User: The target is a metal-binding protein from Geminocystaceae.

Target sequence: MKKEKLFICKSCQISVNQEILEGKSGGYYLHQNLIKNAENSSIEIVKSGCLWTCNQPCAVSFLASNKYTYHFVNIPPLDEKYHQALLEFGELYADSENGYILPAKVPEILQEKLLVRIPAVDTYK

Starting minibinder: QSGLELMRLILRRLERMSDDGIYAVHGAVHVARNRAAGNEAAADLIGEAQYRVMVVLDRADDDNPRDLRRAKRKLLRILRKYTAELEALDAAQN

The predicted pose of the binder on its target:
């Protein structure tokens, strides 16, 4: 069982500029597209309830025990470049013992999508 | 679009939506709440609807079609109630 998880907000719209509720959610499409490309991924891709950044769809979070948490927003769910970038970041995240990733190492198209980085609870005892 | 107009749209779409599409409703209601920010009473009503929508969706198993159908019925009930309350509020404010 993979320790590191990528949570996909299943409540997000495709974008703020799309017709409200036309088709399935952006999270549905993002999850489907990620699992299609994840046969060799080191992370588990999981559907999540709302991640509370609904004005910036789609939202996703990387987390694991004792690792930094990374919350990305404004992910275009139908854009293959972002699917690949998320899986690439996932490999960096899985390989990092404490989840710290230098900002410059974040895939370029994701750098401006990173909303917050949250330290692991155990790091701040 | 006002928060009420968006809530009306969300309800119309939910009535036609397939059961497995219902998770998008929470995000849409969240947007409607934010668009009502200049009208505190309306924003509060939409916020209450948002919370109740969130609870329904968090409890539903999206791999279980019966759960999704049950959840959709609950969402319809919530949205009809709060849209009617928003309509009444709008009428009282005008």

Every structure here is predicted, and every binding outcome is inferred from those predictions rather than measured.

If a binder with Tyr23Gln, Ala28Gly and Val31Thr were built, would it beat the starting design?

Model: Probably not; it is predicted to fall short. On binder helix 2, Tyr23 originally rests against target Lys10 and hydrogen-bonds through its backbone to target Ser11. Ala28 meets target Leu21, and Val31 grazes target Cys54 and Asn55. The variant cannot be placed reliably on the target. Lost nonpolar surface or a helix loosened by glycine could be responsible. The starting design remains the incumbent.

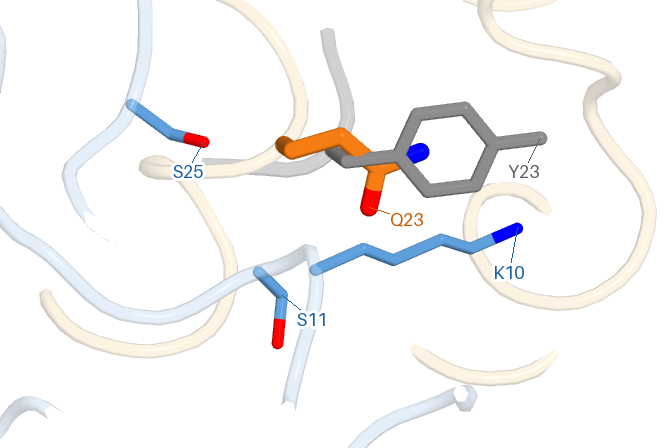
Tyr23Gln is shown with target Lys10, Ser11 and Ser25, with the old side chain gray, the new one orange and target residues blue. Only one of the repeated predictions is pictured each time, with dashes for its possible hydrogen bonds; only those that persist from model to model count as bonds in the text.

User: Is binding enhanced by Tyr23Glu, Ala24Asn and Ala28Arg?

Model: No, predicted binding is greatly diminished. The small Ala24 and Ala28 of helix 2 sit against target Ser25 and Leu21, respectively. Larger polar groups may not fit there, and glutamate removes the ring beside target Lys10. No dependable arrangement emerges to show which replacement matters most.

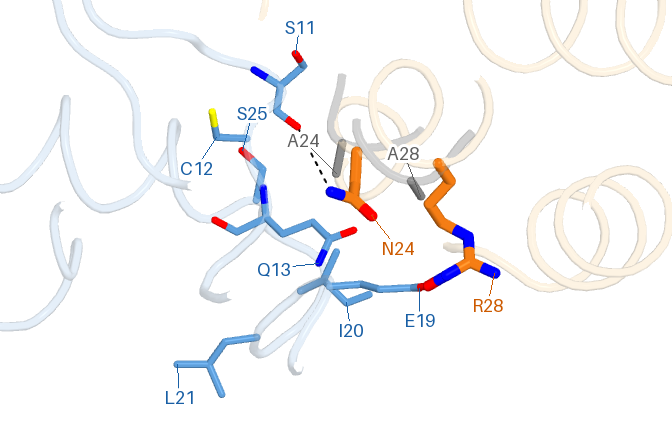
Ala24Asn and Ala28Arg are shown with nearby target residues, including Ser11, Leu21 and Ser25.

User: Is Leu6Met likely to strengthen binding?

Model: No, it is predicted to weaken it. Leu6, on binder helix 1, lies against target Ile20, whereas the methionine variant has no clear docking position. Both side chains are nonpolar, so leucine's branched shape may suit this spot better than a flexible chain.

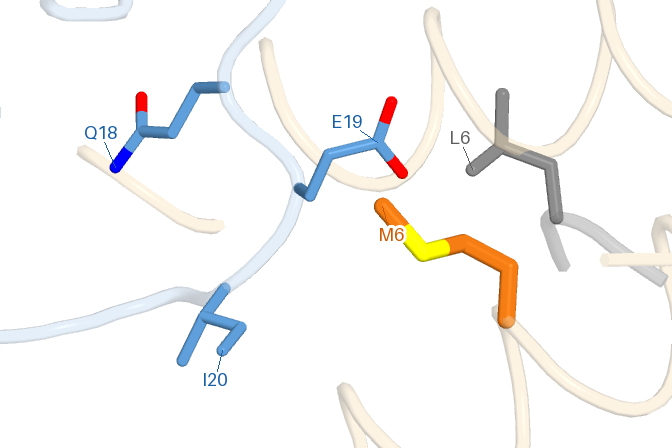
Leu6Met is shown with target Gln18, Glu19 and Ile20.

User: What is the effect of Met17Val, Asp20Glu and Gln50Val on binding?

Model: Negative, by a large predicted margin. In a binder loop, Met17 touches target Leu21 and Asp20 forms a salt bridge with target Lys24; on helix 3, Gln50 brushes target Trp52. The variant's placement is uncertain. Glutamate keeps the charge, so reach and shape may be at issue, though the replacements cannot be judged separately.

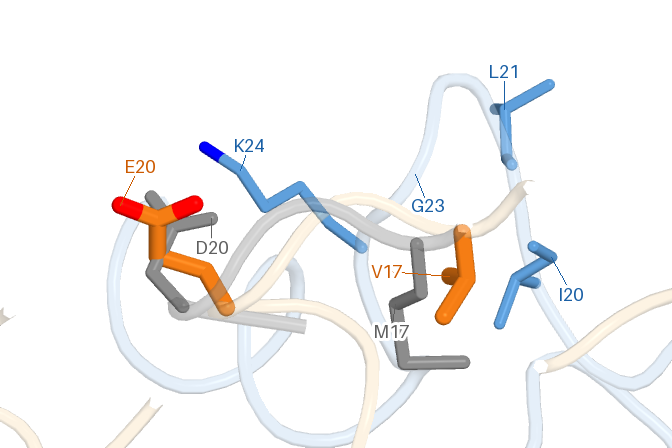
Asp20Glu and Met17Val are shown with target Ile20, Leu21, Gly23 and Lys24.

User: True or false: with Leu6Gly, Arg13Ala and Asp20Ala, the binder no longer binds as well as the incumbent.

Model: True, it is predicted to bind less well. These replacements remove the leucine beside target Ile20, the helix 1 arginine that pairs with target Glu19 and leans on target Leu21, and the aspartate that pairs with target Lys24. No convincing complex results, plausibly because both packing and charge pairing are stripped away.

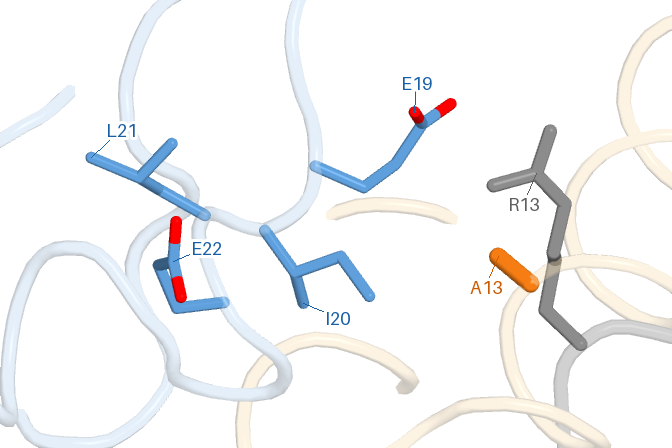
Arg13Ala is shown with target Glu19, Ile20, Leu21 and Glu22.

User: If a variant with Gly21Glu and Leu57Val were built, would it beat the incumbent?

Model: Most likely, yes, according to the prediction. Neither original residue has a steady target contact. Now Glu21 on helix 2 lies against target Lys24, and the backbone of Val57 on helix 3 hydrogen-bonds to target Lys10. Binder His26 leaves target Trp52 to touch and hydrogen-bond with target Ser11, while binder His30 gains a hydrogen bond to target Asn55. An acid beside lysine may help, but neither replacement can take sole credit. Both enter the new incumbent.

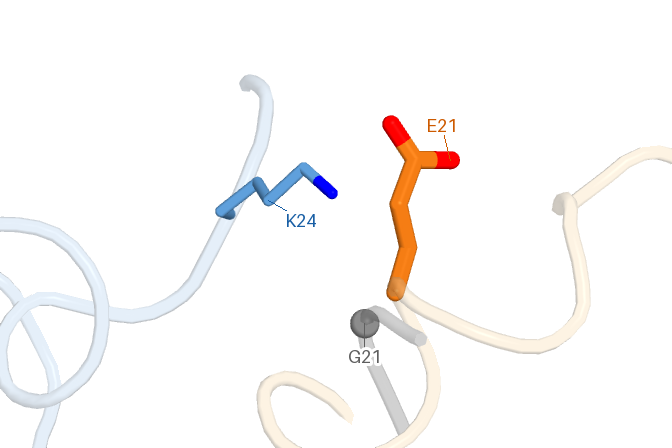
Gly21Glu is shown with target Lys24.

User: Is binding enhanced by His30Arg, Asn34Ala and Asp58Glu?

Model: No, it is diminished in the prediction. On helix 2, His30 and Asn34 hydrogen-bond to target Asn55, and neither replacement does. Arg30 stays against target Cys54 and reaches target Trp52, bonding to its backbone. On helix 3, Glu58 keeps the hydrogen bond to target Cys50's backbone but loses packing there and the bond to target Lys10. Binder His26 also lets go of target Ser11. Gains elsewhere, including a salt bridge from binder Arg13 to target Glu19, apparently do not compensate.

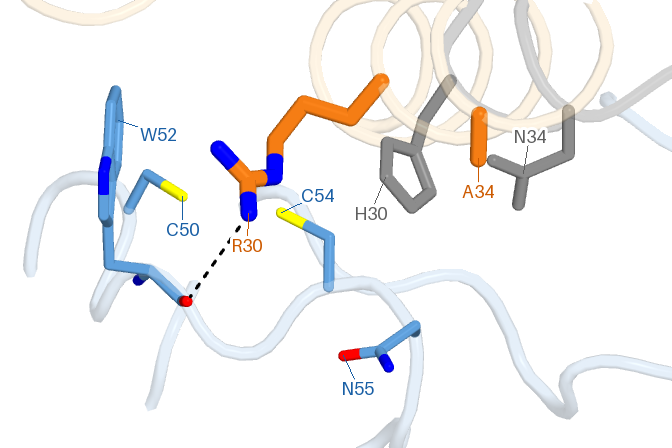
His30Arg and Asn34Ala are shown with target Cys50, Trp52, Cys54 and Asn55.

User: Are Leu6Ser and Val25Lys likely to strengthen binding?

Model: No, they are expected to weaken it greatly. In the incumbent, Leu6 only skims target Ile20, as Val25 on helix 2 does target Leu21. The variant has no trustworthy placement. Such light contacts hardly explain so large a loss, though polar groups may be unwelcome beside this nonpolar patch.

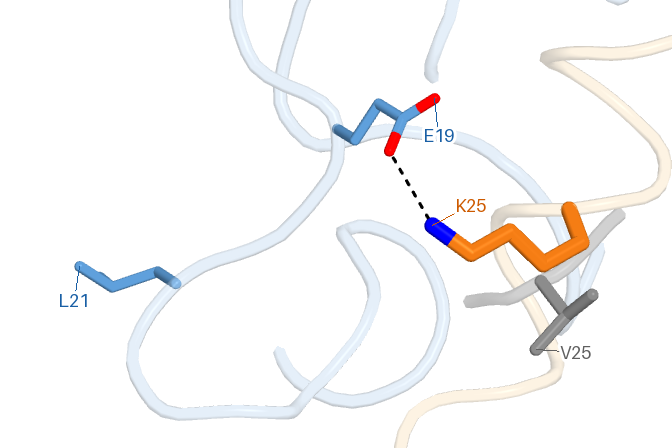
Val25Lys is shown with target Glu19 and Leu21.

User: What is the effect of His26Gln and His30Asn?

Model: Neutral; predicted binding is about the same. On helix 2, Gln26 preserves histidine's hydrogen bond and packing with target Ser11 but loses target Cys50. Asn30 keeps the bond to target Asn55 but loses target Cys54. Amides seem able to take over these polar roles. The incumbent stays.

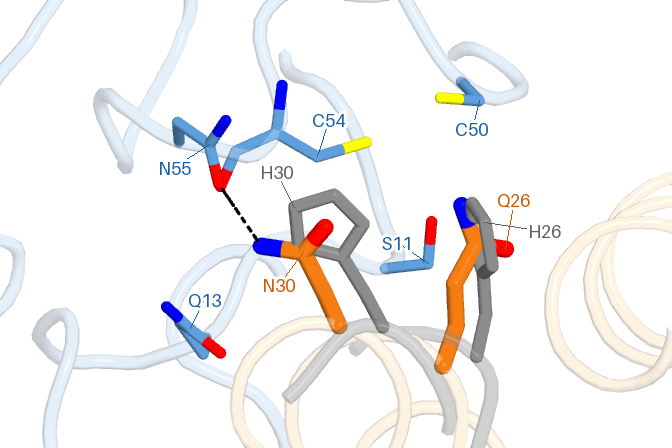
His26Gln and His30Asn are shown with target Ser11, Gln13, Cys50, Cys54 and Asn55.

User: True or false: with His30Asp, the binder binds at least as well as the incumbent.

Model: False; it is predicted to bind less well. Asp30 still touches target Cys54 but loses the hydrogen bond to target Asn55. Unlike histidine or asparagine, charged aspartate has no side-chain hydrogen to donate and is costly to pull from water, either of which could explain the result.

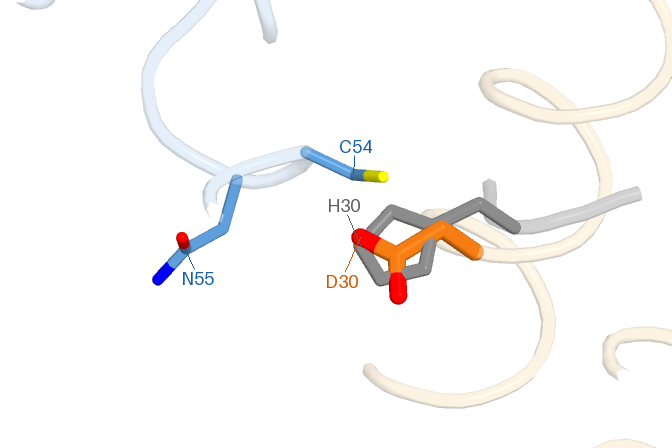
His30Asp is shown with target Cys54 and Asn55.

User: Would a variant with Ala24Gly, His30Phe and Asn34Thr beat the incumbent?

Model: Probably not; its computed binding falls short. Phe30 rests against target Cys54 and Asn55 without histidine's hydrogen bond, and Thr34 also drops the bond to target Asn55. Gly24 makes only glancing contact where alanine met target Ser25, and binder His26 loses target Ser11. New packing between binder Val25 and target Leu21 seems a poor exchange for those polar contacts.

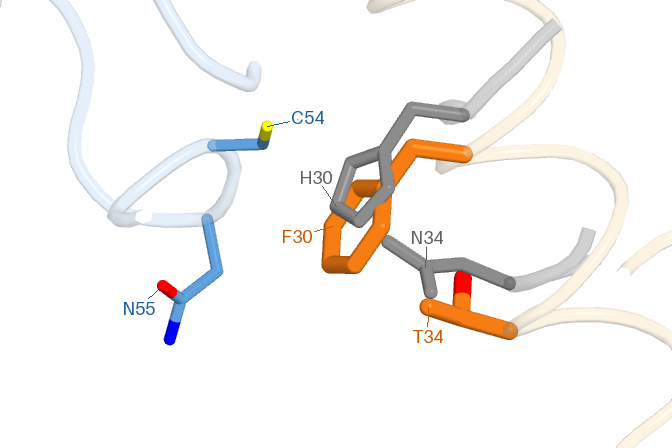
His30Phe and Asn34Thr are shown with target Cys54 and Asn55.

User: Is binding enhanced by Gly27Tyr?

Model: No, modelled binding is diminished. Gly27 on helix 2 just grazes target Ser11 and Gln13. Tyrosine settles against target Gln13 and Cys54, but binder Ala24 loses target Ser25. The bulky ring may gain its own contacts by nudging the helix out of place.

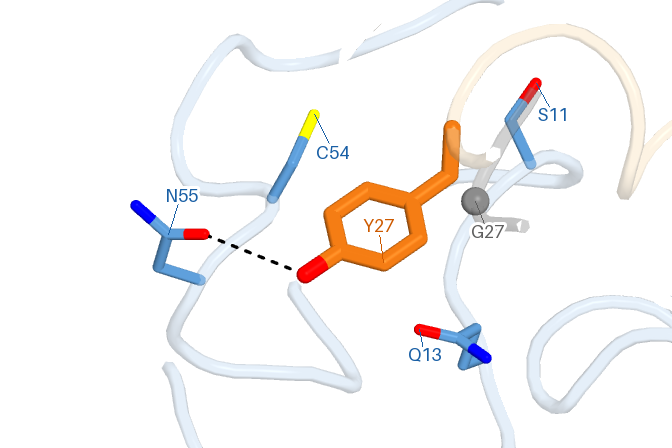
Gly27Tyr is shown with target Ser11, Gln13, Cys54 and Asn55.

User: Are Met54His and Asp62Asn likely to strengthen binding?

Model: No, the prediction is much weaker binding. Met54 on helix 3 nestles against target Cys50 and Trp52, while Asp62, in a binder loop, forms a salt bridge with target Lys47. The variant cannot be docked with confidence. Added polarity at 54, lost charge at 62, or both could be responsible.

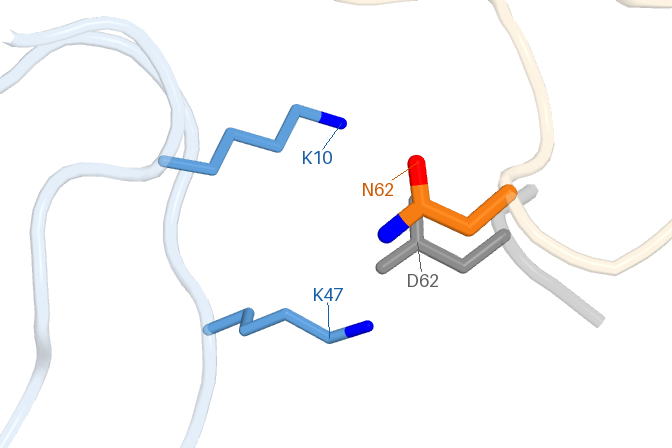
Asp62Asn is shown with target Lys10 and Lys47.

User: What is the effect of Ala28Ile, Asn34Tyr and Asp62Gln?

Model: Negative, and strongly so in the prediction. In the incumbent, Ala28 fits against target Ile20 and Leu21, Asn34 bonds to target Asn55, and Asp62 pairs with target Lys47. The new contacts are too uncertain to read, but the larger residues may crowd helix 2's binding face, and neutral glutamine cannot form a salt bridge.

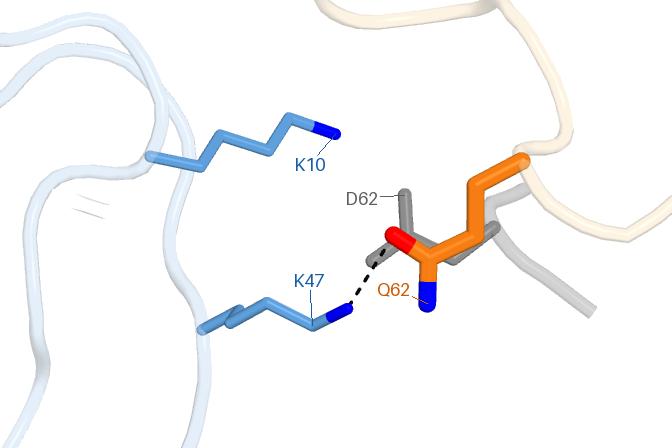
Asp62Gln is shown with target Lys10 and Lys47.

User: True or false: with Arg13Lys, Gly27Glu and Val57Ile, the binder no longer matches the incumbent.

Model: True, it is expected to bind far less well. Binder Arg13 hydrogen-bonds to target Ile20's backbone and touches target Leu21, Gly27 lies near target Ser11 and Gln13, and Val57's backbone bonds to target Lys10. The variant finds no reliable fit. Crowding at 27 would agree with the tyrosine trial, but this trial does not isolate it.

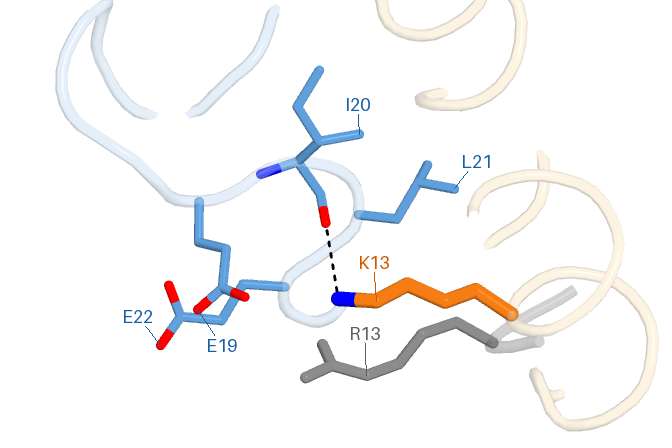
Arg13Lys is shown with target Glu19, Ile20, Leu21 and Glu22.

User: If His30Asn alone were built, would it beat the incumbent?

Model: Most likely, yes; predicted binding improves. Asn30 gives up histidine's packing against target Cys54 and keeps the hydrogen bond to target Asn55. No added contact explains the gain, though a compact amide may make that bond more comfortably. The earlier tie suggests that His26Gln offsets this benefit. His30Asn joins the incumbent.

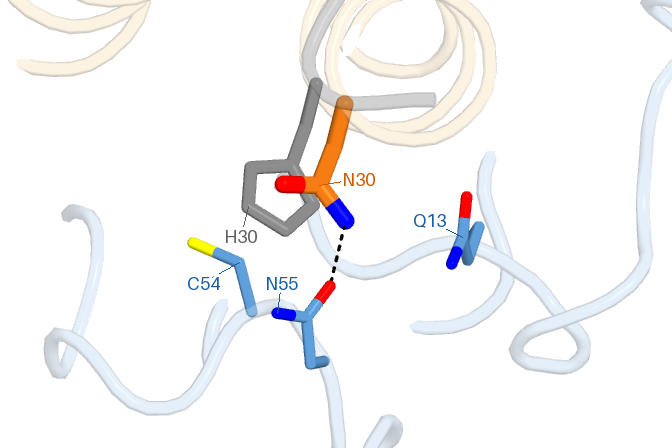
His30Asn is shown with target Gln13, Cys54 and Asn55.

User: Is binding enhanced by Leu9Arg, Tyr23Asn and Ala84Pro?

Model: Yes, predicted binding is enhanced. On helix 1, Leu9 has no lasting target contact, whereas Arg9 forms a salt bridge with target Glu19. Asn23 keeps tyrosine's contact with target Lys10 but not target Ser11. Position 84, on helix 4, has no steady contact before or after. Binder Asp62 gains a salt bridge with target Lys10, while binder Arg13, Met17 and Ala28 leave target Leu21. Charge pairing may outweigh the lost packing, though individual contributions are unknown. All three replacements are carried forward.

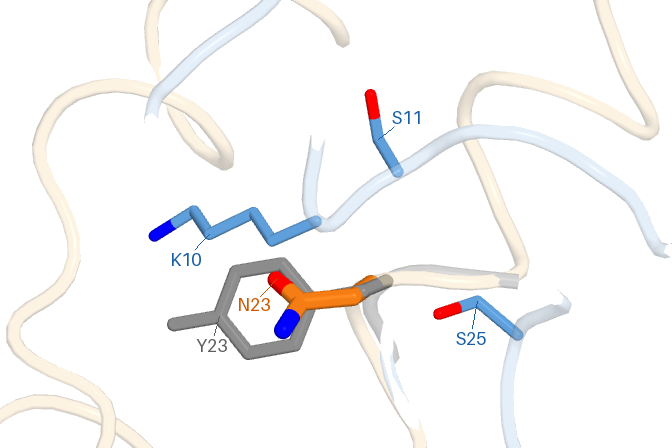
Tyr23Asn is shown with target Lys10, Ser11 and Ser25.

User: Is Glu40Arg likely to strengthen binding?

Model: No, it is predicted to be about neutral. Neither residue at this helix 3 position steadily touches the target, which may be why reversing the charge matters little. Binder Arg13 regains target Leu21 without evident benefit, and the incumbent stays.

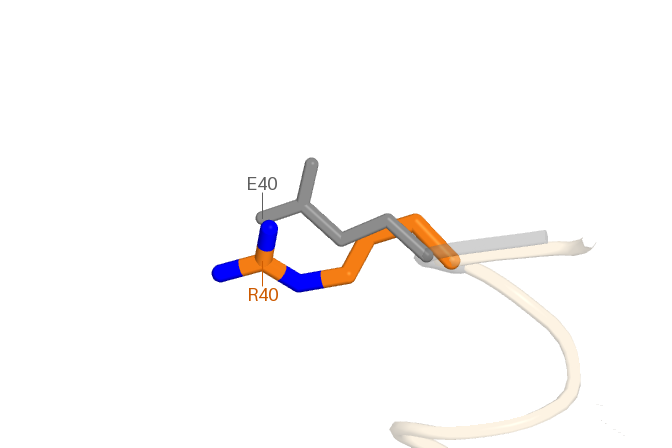
Glu40Arg is shown, with no target residue close enough to be drawn.

User: Which design is best overall?

Model: The incumbent carrying Leu9Arg, Gly21Glu, Tyr23Asn, His30Asn, Leu57Val and Ala84Pro. It is predicted to bind far better than the starting design, with a confidently modelled interface.

Its sequence is: QSGLELMRRILRRLERMSDDEINAVHGAVNVARNRAAGNEAAADLIGEAQYRVMVVVDRADDDNPRDLRRAKRKLLRILRKYTPELEALDAAQN

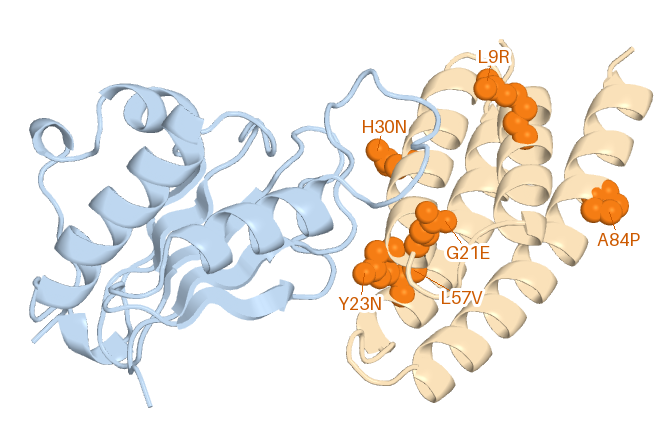
The whole final complex is shown with the target pale blue, the binder pale orange and side chains that differ from the start as orange spheres.

User: What does this target want from a binder?

Model: The predictions favor complementary charges: binder Arg9 facing target Glu19, binder Asp20 and Glu21 beside target Lys24, and binder Asp62 pairing with target Lys10 and Lys47.

Along helix 2, they favor hydrogen-bonding side chains, with His26 serving target Ser11, and Asn30 and Asn34 serving target Asn55. Position 30 gives the clearest lesson: asparagine outperforms histidine, which outperforms aspartate.

Nonpolar packing comes from binder Leu6 and Ile10, which join Arg13 against target Ile20, and from binder Met54 against target Cys50 and Trp52. The backbones of binder Val57 and Ala60 hold target Lys10, while binder Asp58 bonds to target Cys50's backbone.

The predictions argue directly against methionine at binder position 6, tyrosine at 27 and aspartate at 30. More tentatively, since those replacements come in groups, they discourage enlarging Ala24 or Ala28, placing polar residues at 6 or 25, or giving up Asn34, Met54 or the charge of Asp62.